# Shaping an antibody interface against KhpA

The target is KhpA, an RNA-binding protein from candidate-phyla bacteria. The site spans a helical surface, with both hydrophobic and basic side chains, and a neighboring strand whose backbone is open to hydrogen bonding.

Target sequence: MKDLLDYIVKSLASKPDAVQITEETEGDTVNLSLSVAPEDMGMVIGKSGQTIRSIRKLLIARAMAENSNLRVNLNLVEVK

Starting antibody Fv: VH: EVTLKESGPALVKPTQTLTLTCTFSGFSLSADYVTAGWIRQPPGKALEWLANIDSNDKKHYNPSLKNRLTISKDTSKNQVVLTMTNMDPVDTATYYCARLLAEVFNVWGQGTMVTVSS VL: DIQMTQSPSSLSASVGDRVTITCLASEDISDEVAWYQQKPGKAPKLLIYAASQLQSGVPSRFSGSGSGTDYTLTISSLQPEDFATYYCQQYYSDTVTFGGGTKVEIK

A model of the two together, with the target as the first chain:
Amino acid sequence: MKDLLDYIVKSLASKPDAVQITEETEGDTVNLSLSVAPEDMGMVIGKSGQTIRSIRKLLIARAMAENSNLRVNLNLVEVK
Amino acid sequence: EVTLKESGPALVKPTQTLTLTCTFSGFSLSADYVTAGWIRQPPGKALEWLANIDSNDKKHYNPSLKNRLTISKDTSKNQVVLTMTNMDPVDTATYYCARLLAEVFNVWGQGTMVTVSS
Amino acid sequence: DIQMTQSPSSLSASVGDRVTITCLASEDISDEVAWYQQKPGKAPKLLIYAASQLQSGVPSRFSGSGSGTDYTLTISSLQPEDFATYYCQQYYSDTVTFGGGTKVEIK
Repeated sequence: MKDLLDYIVKSLASKPDAVQITEETEGDTVNLSLSVAPEDMGMVIGKSGQTIRSIRKLLIARAMAENSNLRVNLNLVEVK
Repeated sequence: EVTLKESGPALVKPTQTLTLTCTFSGFSLSADYVTAGWIRQPPGKALEWLANIDSNDKKHYNPSLKNRLTISKDTSKNQVVLTMTNMDPVDTATYYCARLLAEVFNVWGQGTMVTVSS
Repeated sequence: DIQMTQSPSSLSASVGDRVTITCLASEDISDEVAWYQQKPGKAPKLLIYAASQLQSGVPSRFSGSGSGTDYTLTISSLQPEDFATYYCQQYYSDTVTFGGGTKVEIK
């Protein structure tokens, strides 16, 4: 899961070296925390959240192809 | 920490125009991924969405109220403003501003009670 | 305009109970639903978004499920602090709508 998210986000980010992803599995839930450079927040979110919603749907589809039991929780970390 | 605070009159007479201001602290409205919105709640009743304004200054309004609402933002003051014309006692409610990050209202102000009465 | 029909409008439950609240959208909203908790005199607090995504800091006893038009908020073991009113909200449309709310009361 982490590798797919990393590939997608780094492919889109203007500062791919600032991309950080944490993956933790809790029961049947995979929790992904994504951090990007502040200038990449708008790109990752997209208009009306369309981009991050699409990324989440791809992660869910990957999880279904590998193991139909996992719930995918994608959190975008707000940079201060 | 991101916080929002609504300010404006607590009492408005029928037919008057209500102006509410939402002030953001700990976050800039100039960020290109932020939407701000207004939601109201009459005493004991459900939440009712009023308006959103996005980072590109695109505005969306509740269709049943669109002729009475204007939303704007002033990024230099880190403020969002709602104007509602021709107030009526049925508009008595708590008015909330909220920040929409990504897809949802993830930070809400405390709300301000507005009473519309003679 | 997308209508959100929330049921029940109120329920009574005991601490430790499993509570289920449903929302029916008037059209397919493609998982673009959020759930909020509101305590008296307080602003709503986001619990769930995208039908099943748990907001950071929300206890894991809260879960969301559903697809298409039918969505559910579940509290697996009700705690004293969970007595509140719950609202669903669709954001599939540019014009946001909320459900009518479900008041969860102590039995």

Every structure and binding outcome here comes from prediction, and none has been measured. H: and L: mark the antibody's heavy and light chains, and target residues have no prefix. Numbering runs sequentially along each chain.

At the start, heavy-chain loops cover Met41, Gly42 and Ile45, while the light chain hydrogen-bonds to the strand from Val72 to Leu74. Salt bridges join H:Arg99 to Glu78, H:Glu103 to Arg56, and L:Glu32 to Arg53. Each step modifies the template, meaning the best design so far.

## The strand edge

Step 1 puts leucine in place of L:Tyr49, which hydrogen-bonds to the Leu74 backbone, and glutamine in place of L:Ala50, which grazes Arg56. The modelled interaction is about the same, so the template stays. The leucine has no lasting contact and neighboring bonds to Val72 and Asn73 disappear, but the glutamine rests against Arg53 and Arg56. Gains and losses may cancel.

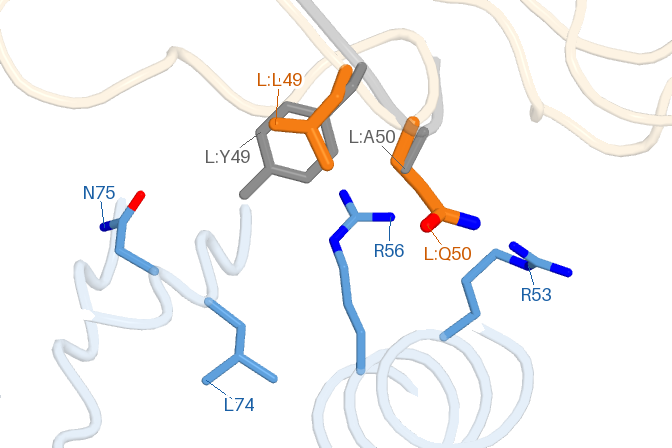
Glutamine in place of L:Ala50 and leucine in place of L:Tyr49, with old side chains gray, new ones orange, and target residues Arg53, Arg56, Leu74 and Asn75 blue. Each close-up shows one of several predicted models, with close polar atoms joined by dashes; the discussion ignores those that don't recur across predictions.

Step 2 tries arginine in place of H:Leu101, which lies against Ile45 and Glu78, and asparagine in place of L:Gln53, which touches Arg56 and bonds to the backbone of Val72 and Leu74. The pair is computed to be unfavorable and is dropped. No reliable binding arrangement emerges. The shorter amide may fall short of the strand, or arginine may suit the hydrophobic patch poorly.

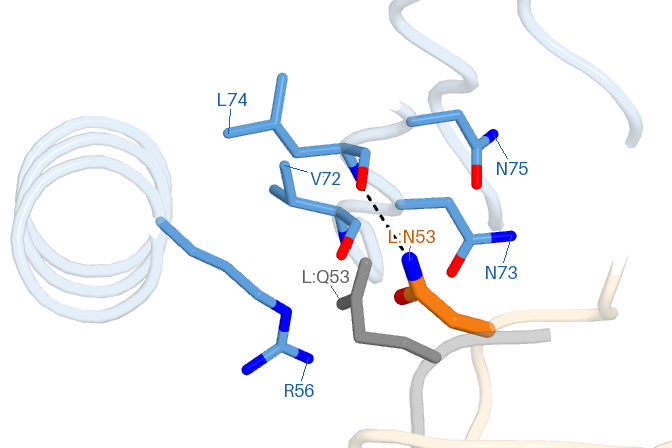
Asparagine in place of L:Gln53, with Arg56 and the strand from Val72 to Asn75.

## Around the basic helix

Step 3 introduces isoleucine in place of H:Leu100, which has no stable target contact, and tyrosine in place of L:Glu32, the salt-bridge partner of Arg53. The modelled interaction gets stronger, and both substitutions enter the template. The tyrosine lies against Arg53, while the isoleucine stays off the target. H:Leu101 now reaches Met41, and L:Tyr49 and the L:Leu54 backbone bond to Asn75. The interface may settle more snugly overall, though neither substitution can be credited alone.

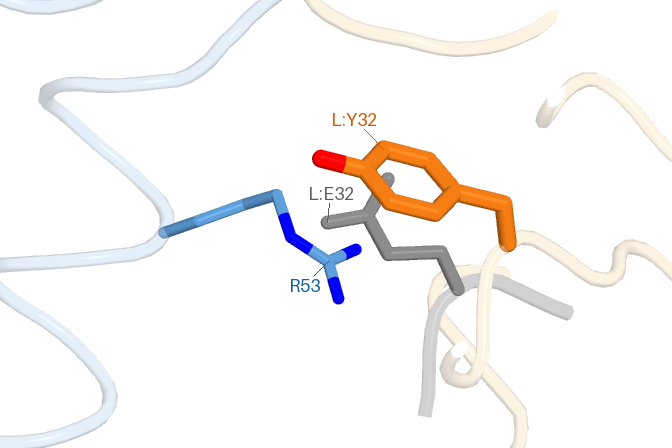
Tyrosine in place of L:Glu32, beside Arg53.

In step 4, arginine goes in place of H:Glu103, now salt-bridged to Arg53 and Arg56, and glutamate in place of L:Ser52, which brushes Arg71 and Asn73. This is computed to be strongly unfavorable, and the template is unchanged. The antibody cannot be placed with confidence. Repulsion between the new arginine and the target's arginines is a plausible cause.

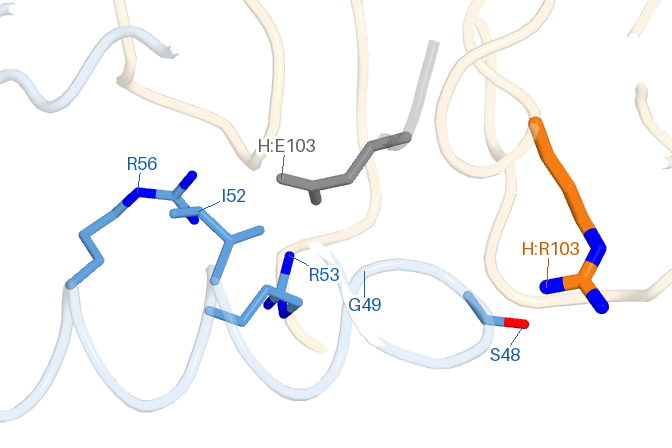
Arginine in place of H:Glu103, overlaid on the earlier design's pose near Ser48, Arg53 and Arg56.

Step 5 tests aspartate in place of that same arginine-paired H:Glu103, with valine in place of L:Ser56, whose backbone bonds to Asn75. The modelled interaction gets weaker, so neither is kept. The aspartate meets Ser48 and the Gly49 backbone but forms no salt bridge, and the valine only leans on Asn75. Keeping the charge may not suffice when the side chain is shorter, although the lost Asn75 bond could also matter.

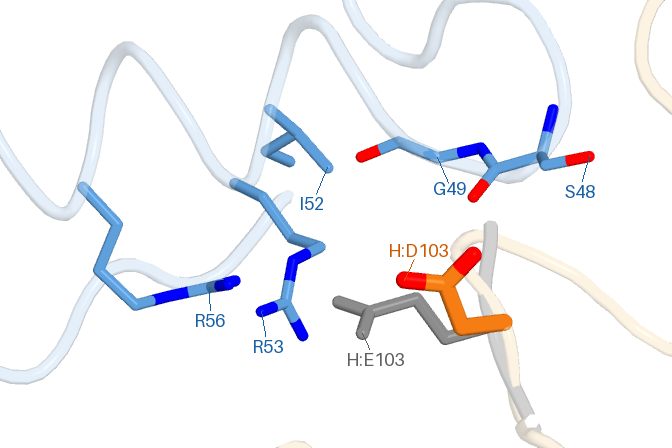
Aspartate in place of H:Glu103, with Ser48, Gly49, Arg53 and Arg56.

Step 6 makes one substitution, aspartate in place of L:Ser30, whose backbone bonds to Arg53. It is computed to be favorable and joins the template. The aspartate forms a salt bridge with Lys57, suggesting that an acid here complements the helix's positive charge.

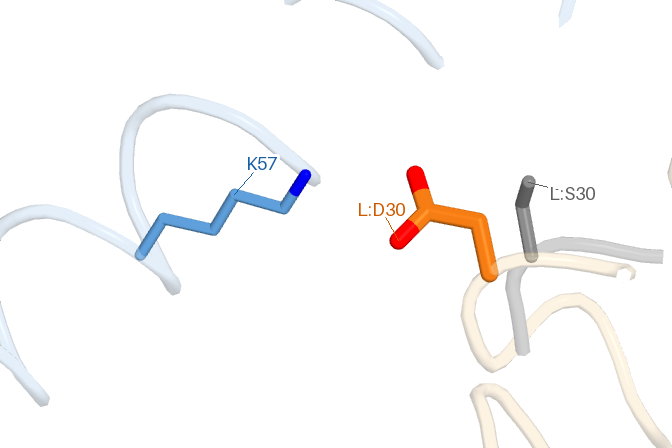
Aspartate in place of L:Ser30, beside Lys57.

## The heavy-chain loops and their neighbors

Step 7 places tyrosine in place of H:Ala31, which has no regular target partner, and glutamate in place of H:Ala102, which touches Ile45. With these the modelled interaction gets stronger, and both are carried forward. The tyrosine rests on Pro38, and the glutamate lies along Ile52 and pairs with Arg56. H:Tyr33 trades Gly42 and Ile45 for Pro38, and L:Asp30 gains a salt bridge to Arg53. The added charge pairing and ring packing probably outweigh the lost contacts.

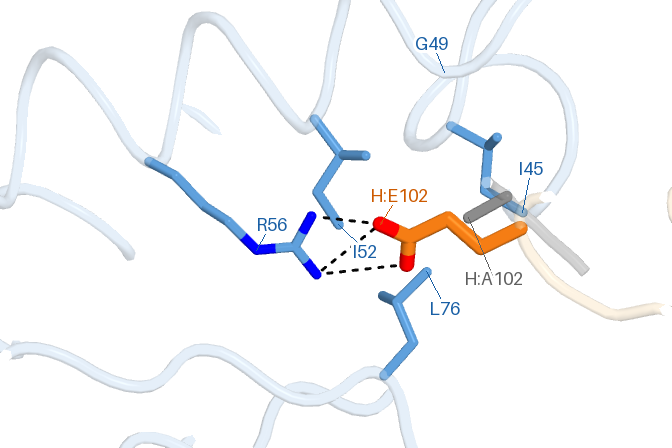
Glutamate in place of H:Ala102, among Ile45, Ile52, Arg56 and Leu76.

Step 8 uses threonine in place of H:Val104 and aspartate in place of H:Asn106, both without lasting target contact. Predicted binding hardly moves, and the template stands. The new side chains do not engage the target either, which likely explains the result.

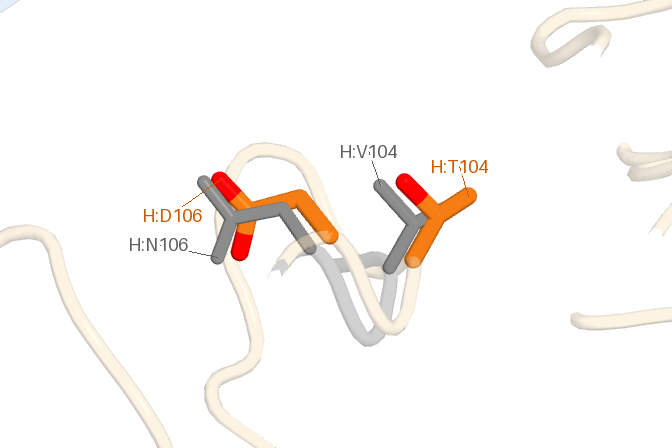
Threonine in place of H:Val104 and aspartate in place of H:Asn106, with no target residue near enough to draw.

Step 9 puts isoleucine in place of H:Glu102, the partner of Ile52 and Arg56. The substitution is computed to be unfavorable, so glutamate stays. Isoleucine finds Ile45 and Leu76, but the salt bridge is gone, and H:Tyr31 and H:Tyr33 leave Pro38. Because this change is isolated, it suggests that pairing with Arg56 is worth more here than extra hydrophobic contact.

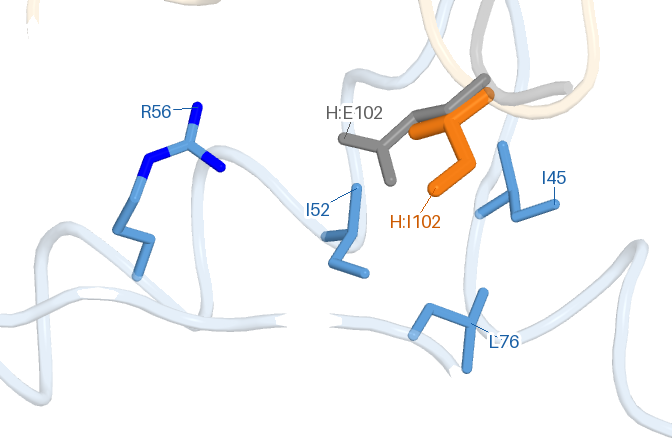
Isoleucine in place of H:Glu102, with Ile45, Ile52, Arg56 and Leu76.

Step 10 combines phenylalanine in place of H:Leu101, now just skimming Met41 and Ile45, with glutamate in place of L:Tyr49, which bonds to Arg56, Asn75 and the Leu74 backbone. The modelled interaction gets much weaker, and the pair is discarded. The antibody shifts: phenylalanine meets Met41, Leu76 and Glu78, the new glutamate only grazes Asn75, and contacts with Pro38 and Ile52 are lost. Added bulk, missing hydrogen bonds or both may be responsible.

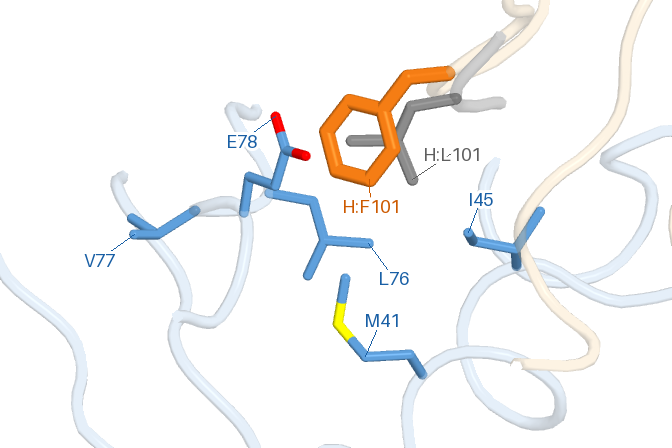
Phenylalanine in place of H:Leu101, near Met41, Ile45, Leu76 and Glu78.

## The strand and the region around Glu78

Step 11 brings isoleucine in place of H:Val34 and tyrosine in place of H:His60, neither of which holds a target contact. The computed effect is neutral, and neither is adopted. The isoleucine just reaches Glu78 and the tyrosine finds no partner, probably too little to matter.

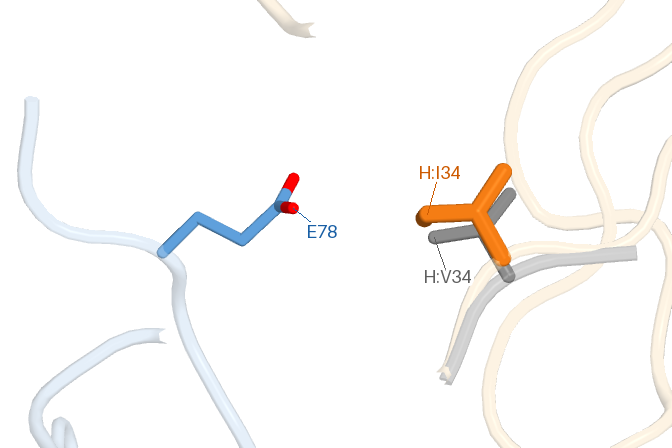
Isoleucine in place of H:Val34, near Glu78.

Step 12 tries lysine in place of H:Phe27, which rests on Glu78, and alanine in place of L:Gln53, which bonds to Arg56 and the backbone of Val72 and Leu74. The modelled interaction weakens, leaving the template as it is. Lysine keeps the Glu78 contact and bonds to the backbone of Val79 and Lys80, while alanine merely brushes Arg56 and Asn73. Losing the glutamine's hydrogen bonds is the likelier cause, consistent with step 2, though neither step isolates it.

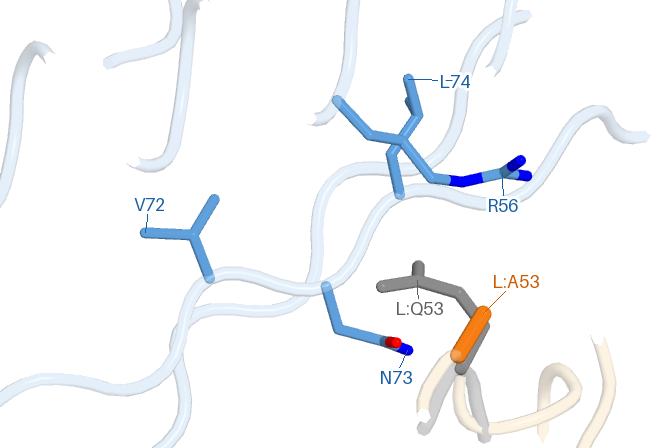
Alanine in place of L:Gln53, with Arg56, Val72, Asn73 and Leu74.

Step 13 pairs isoleucine in place of H:Val34 with aspartate in place of H:Asn106, two positions that sit clear of the target. Predicted binding is essentially level, so the template is retained. Again the isoleucine only grazes Glu78 and the aspartate has no partner, apparently adding little.

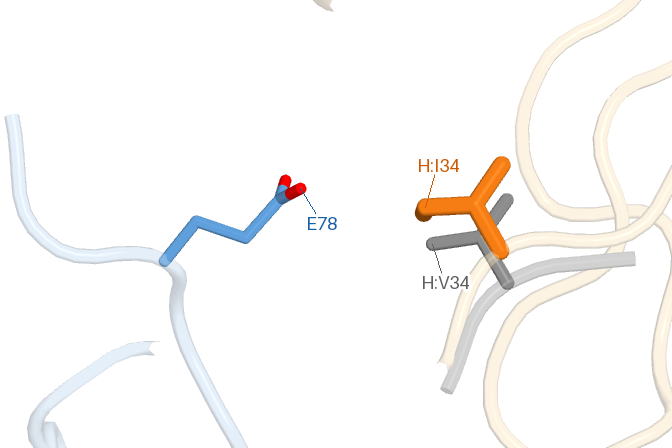
Isoleucine in place of H:Val34, shown with Glu78.

## The rim of the site

Step 14 puts glutamine in place of L:Tyr32, which lies against Arg53 and bonds to the Ser48 backbone. The modelled interaction is much the same, and tyrosine remains. Glutamine both touches and hydrogen-bonds to Arg53, and L:Asp30 regains Lys57, while some other contacts fade. An aromatic ring therefore seems dispensable here.

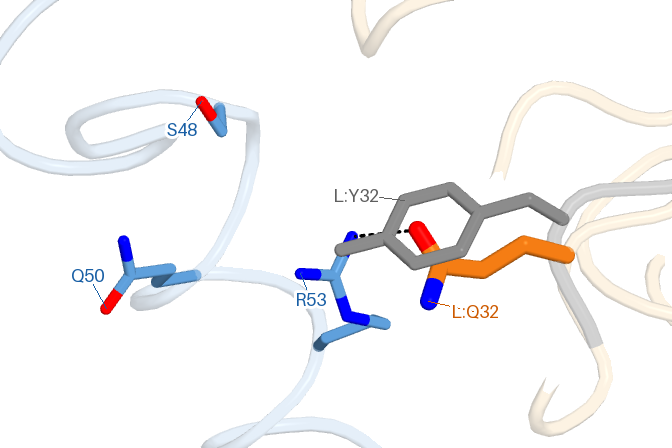
Glutamine in place of L:Tyr32, with Ser48, Gln50 and Arg53.

Step 15 introduces isoleucine in place of H:Tyr33, which covers Pro38 and Met41, and glutamine in place of L:Ser56, which skims Asn75 and Val77. The combination is computed to be unfavorable and is set aside. Isoleucine keeps Met41 but misses Pro38, and glutamine makes only glancing contacts. The loss of the ring's broader coverage may be the reason.

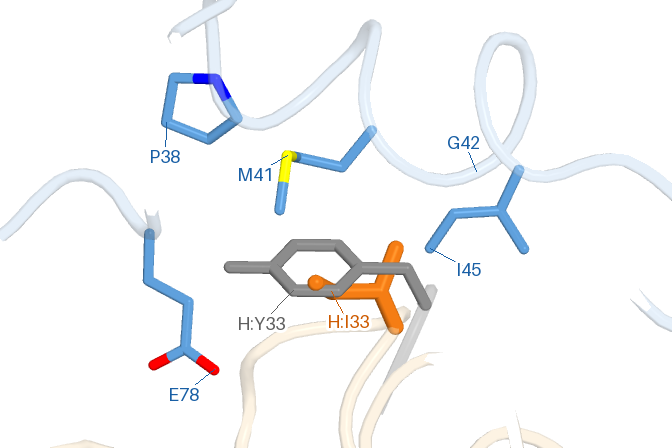
Isoleucine in place of H:Tyr33, near Pro38, Met41, Gly42 and Ile45.

## The whole interface

The best design is the template formed in step 7, with a modelled interaction far stronger than the starting antibody's and a confidently predicted interface. It carries H:Tyr31, H:Ile100, H:Glu102, L:Asp30 and L:Tyr32.

Final sequence: VH: EVTLKESGPALVKPTQTLTLTCTFSGFSLSYDYVTAGWIRQPPGKALEWLANIDSNDKKHYNPSLKNRLTISKDTSKNQVVLTMTNMDPVDTATYYCARILEEVFNVWGQGTMVTVSS VL: DIQMTQSPSSLSASVGDRVTITCLASEDIDDYVAWYQQKPGKAPKLLIYAASQLQSGVPSRFSGSGSGTDYTLTISSLQPEDFATYYCQQYYSDTVTFGGGTKVEIK

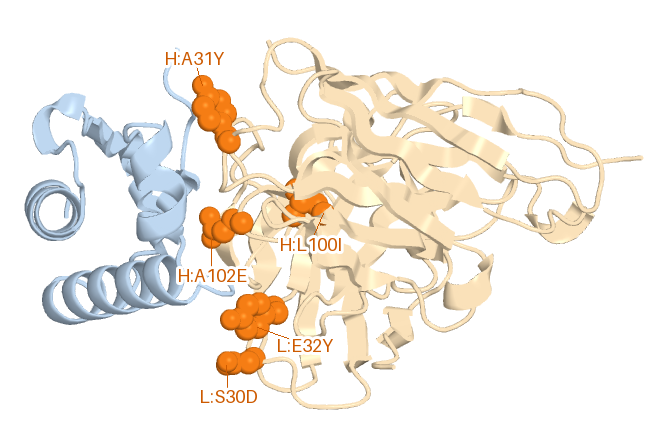
The final complex, with the target pale blue, the antibody pale orange, and side chains that differ from the start as orange spheres.

The predictions favor acidic side chains facing Arg53, Arg56 and Lys57. The clearest cases are L:Asp30 and H:Glu102, each supported by a single substitution, and H:Glu103 also appears worth keeping. Not every position near this helix needs an acid: L:Tyr32 and its glutamine replacement serve about equally.

Along the strand, the predictions favor the hydrogen bonds of L:Gln53, L:Tyr49 and the L:Leu54 backbone. They also favor aromatic cover of Pro38 and Met41 by H:Tyr31 and H:Tyr33. H:Phe27 and the untested H:Arg99 hold Glu78.

Changes to avoid on this evidence are trading the charge of H:Glu102 for hydrophobic contact, reversing or shortening H:Glu103, trimming L:Gln53 or H:Tyr33, enlarging H:Leu101 or L:Ser56, and making L:Tyr49 acidic. All but the first come from paired substitutions, so their individual costs are uncertain. Steps confined to positions clear of the target leave predicted binding about where it was.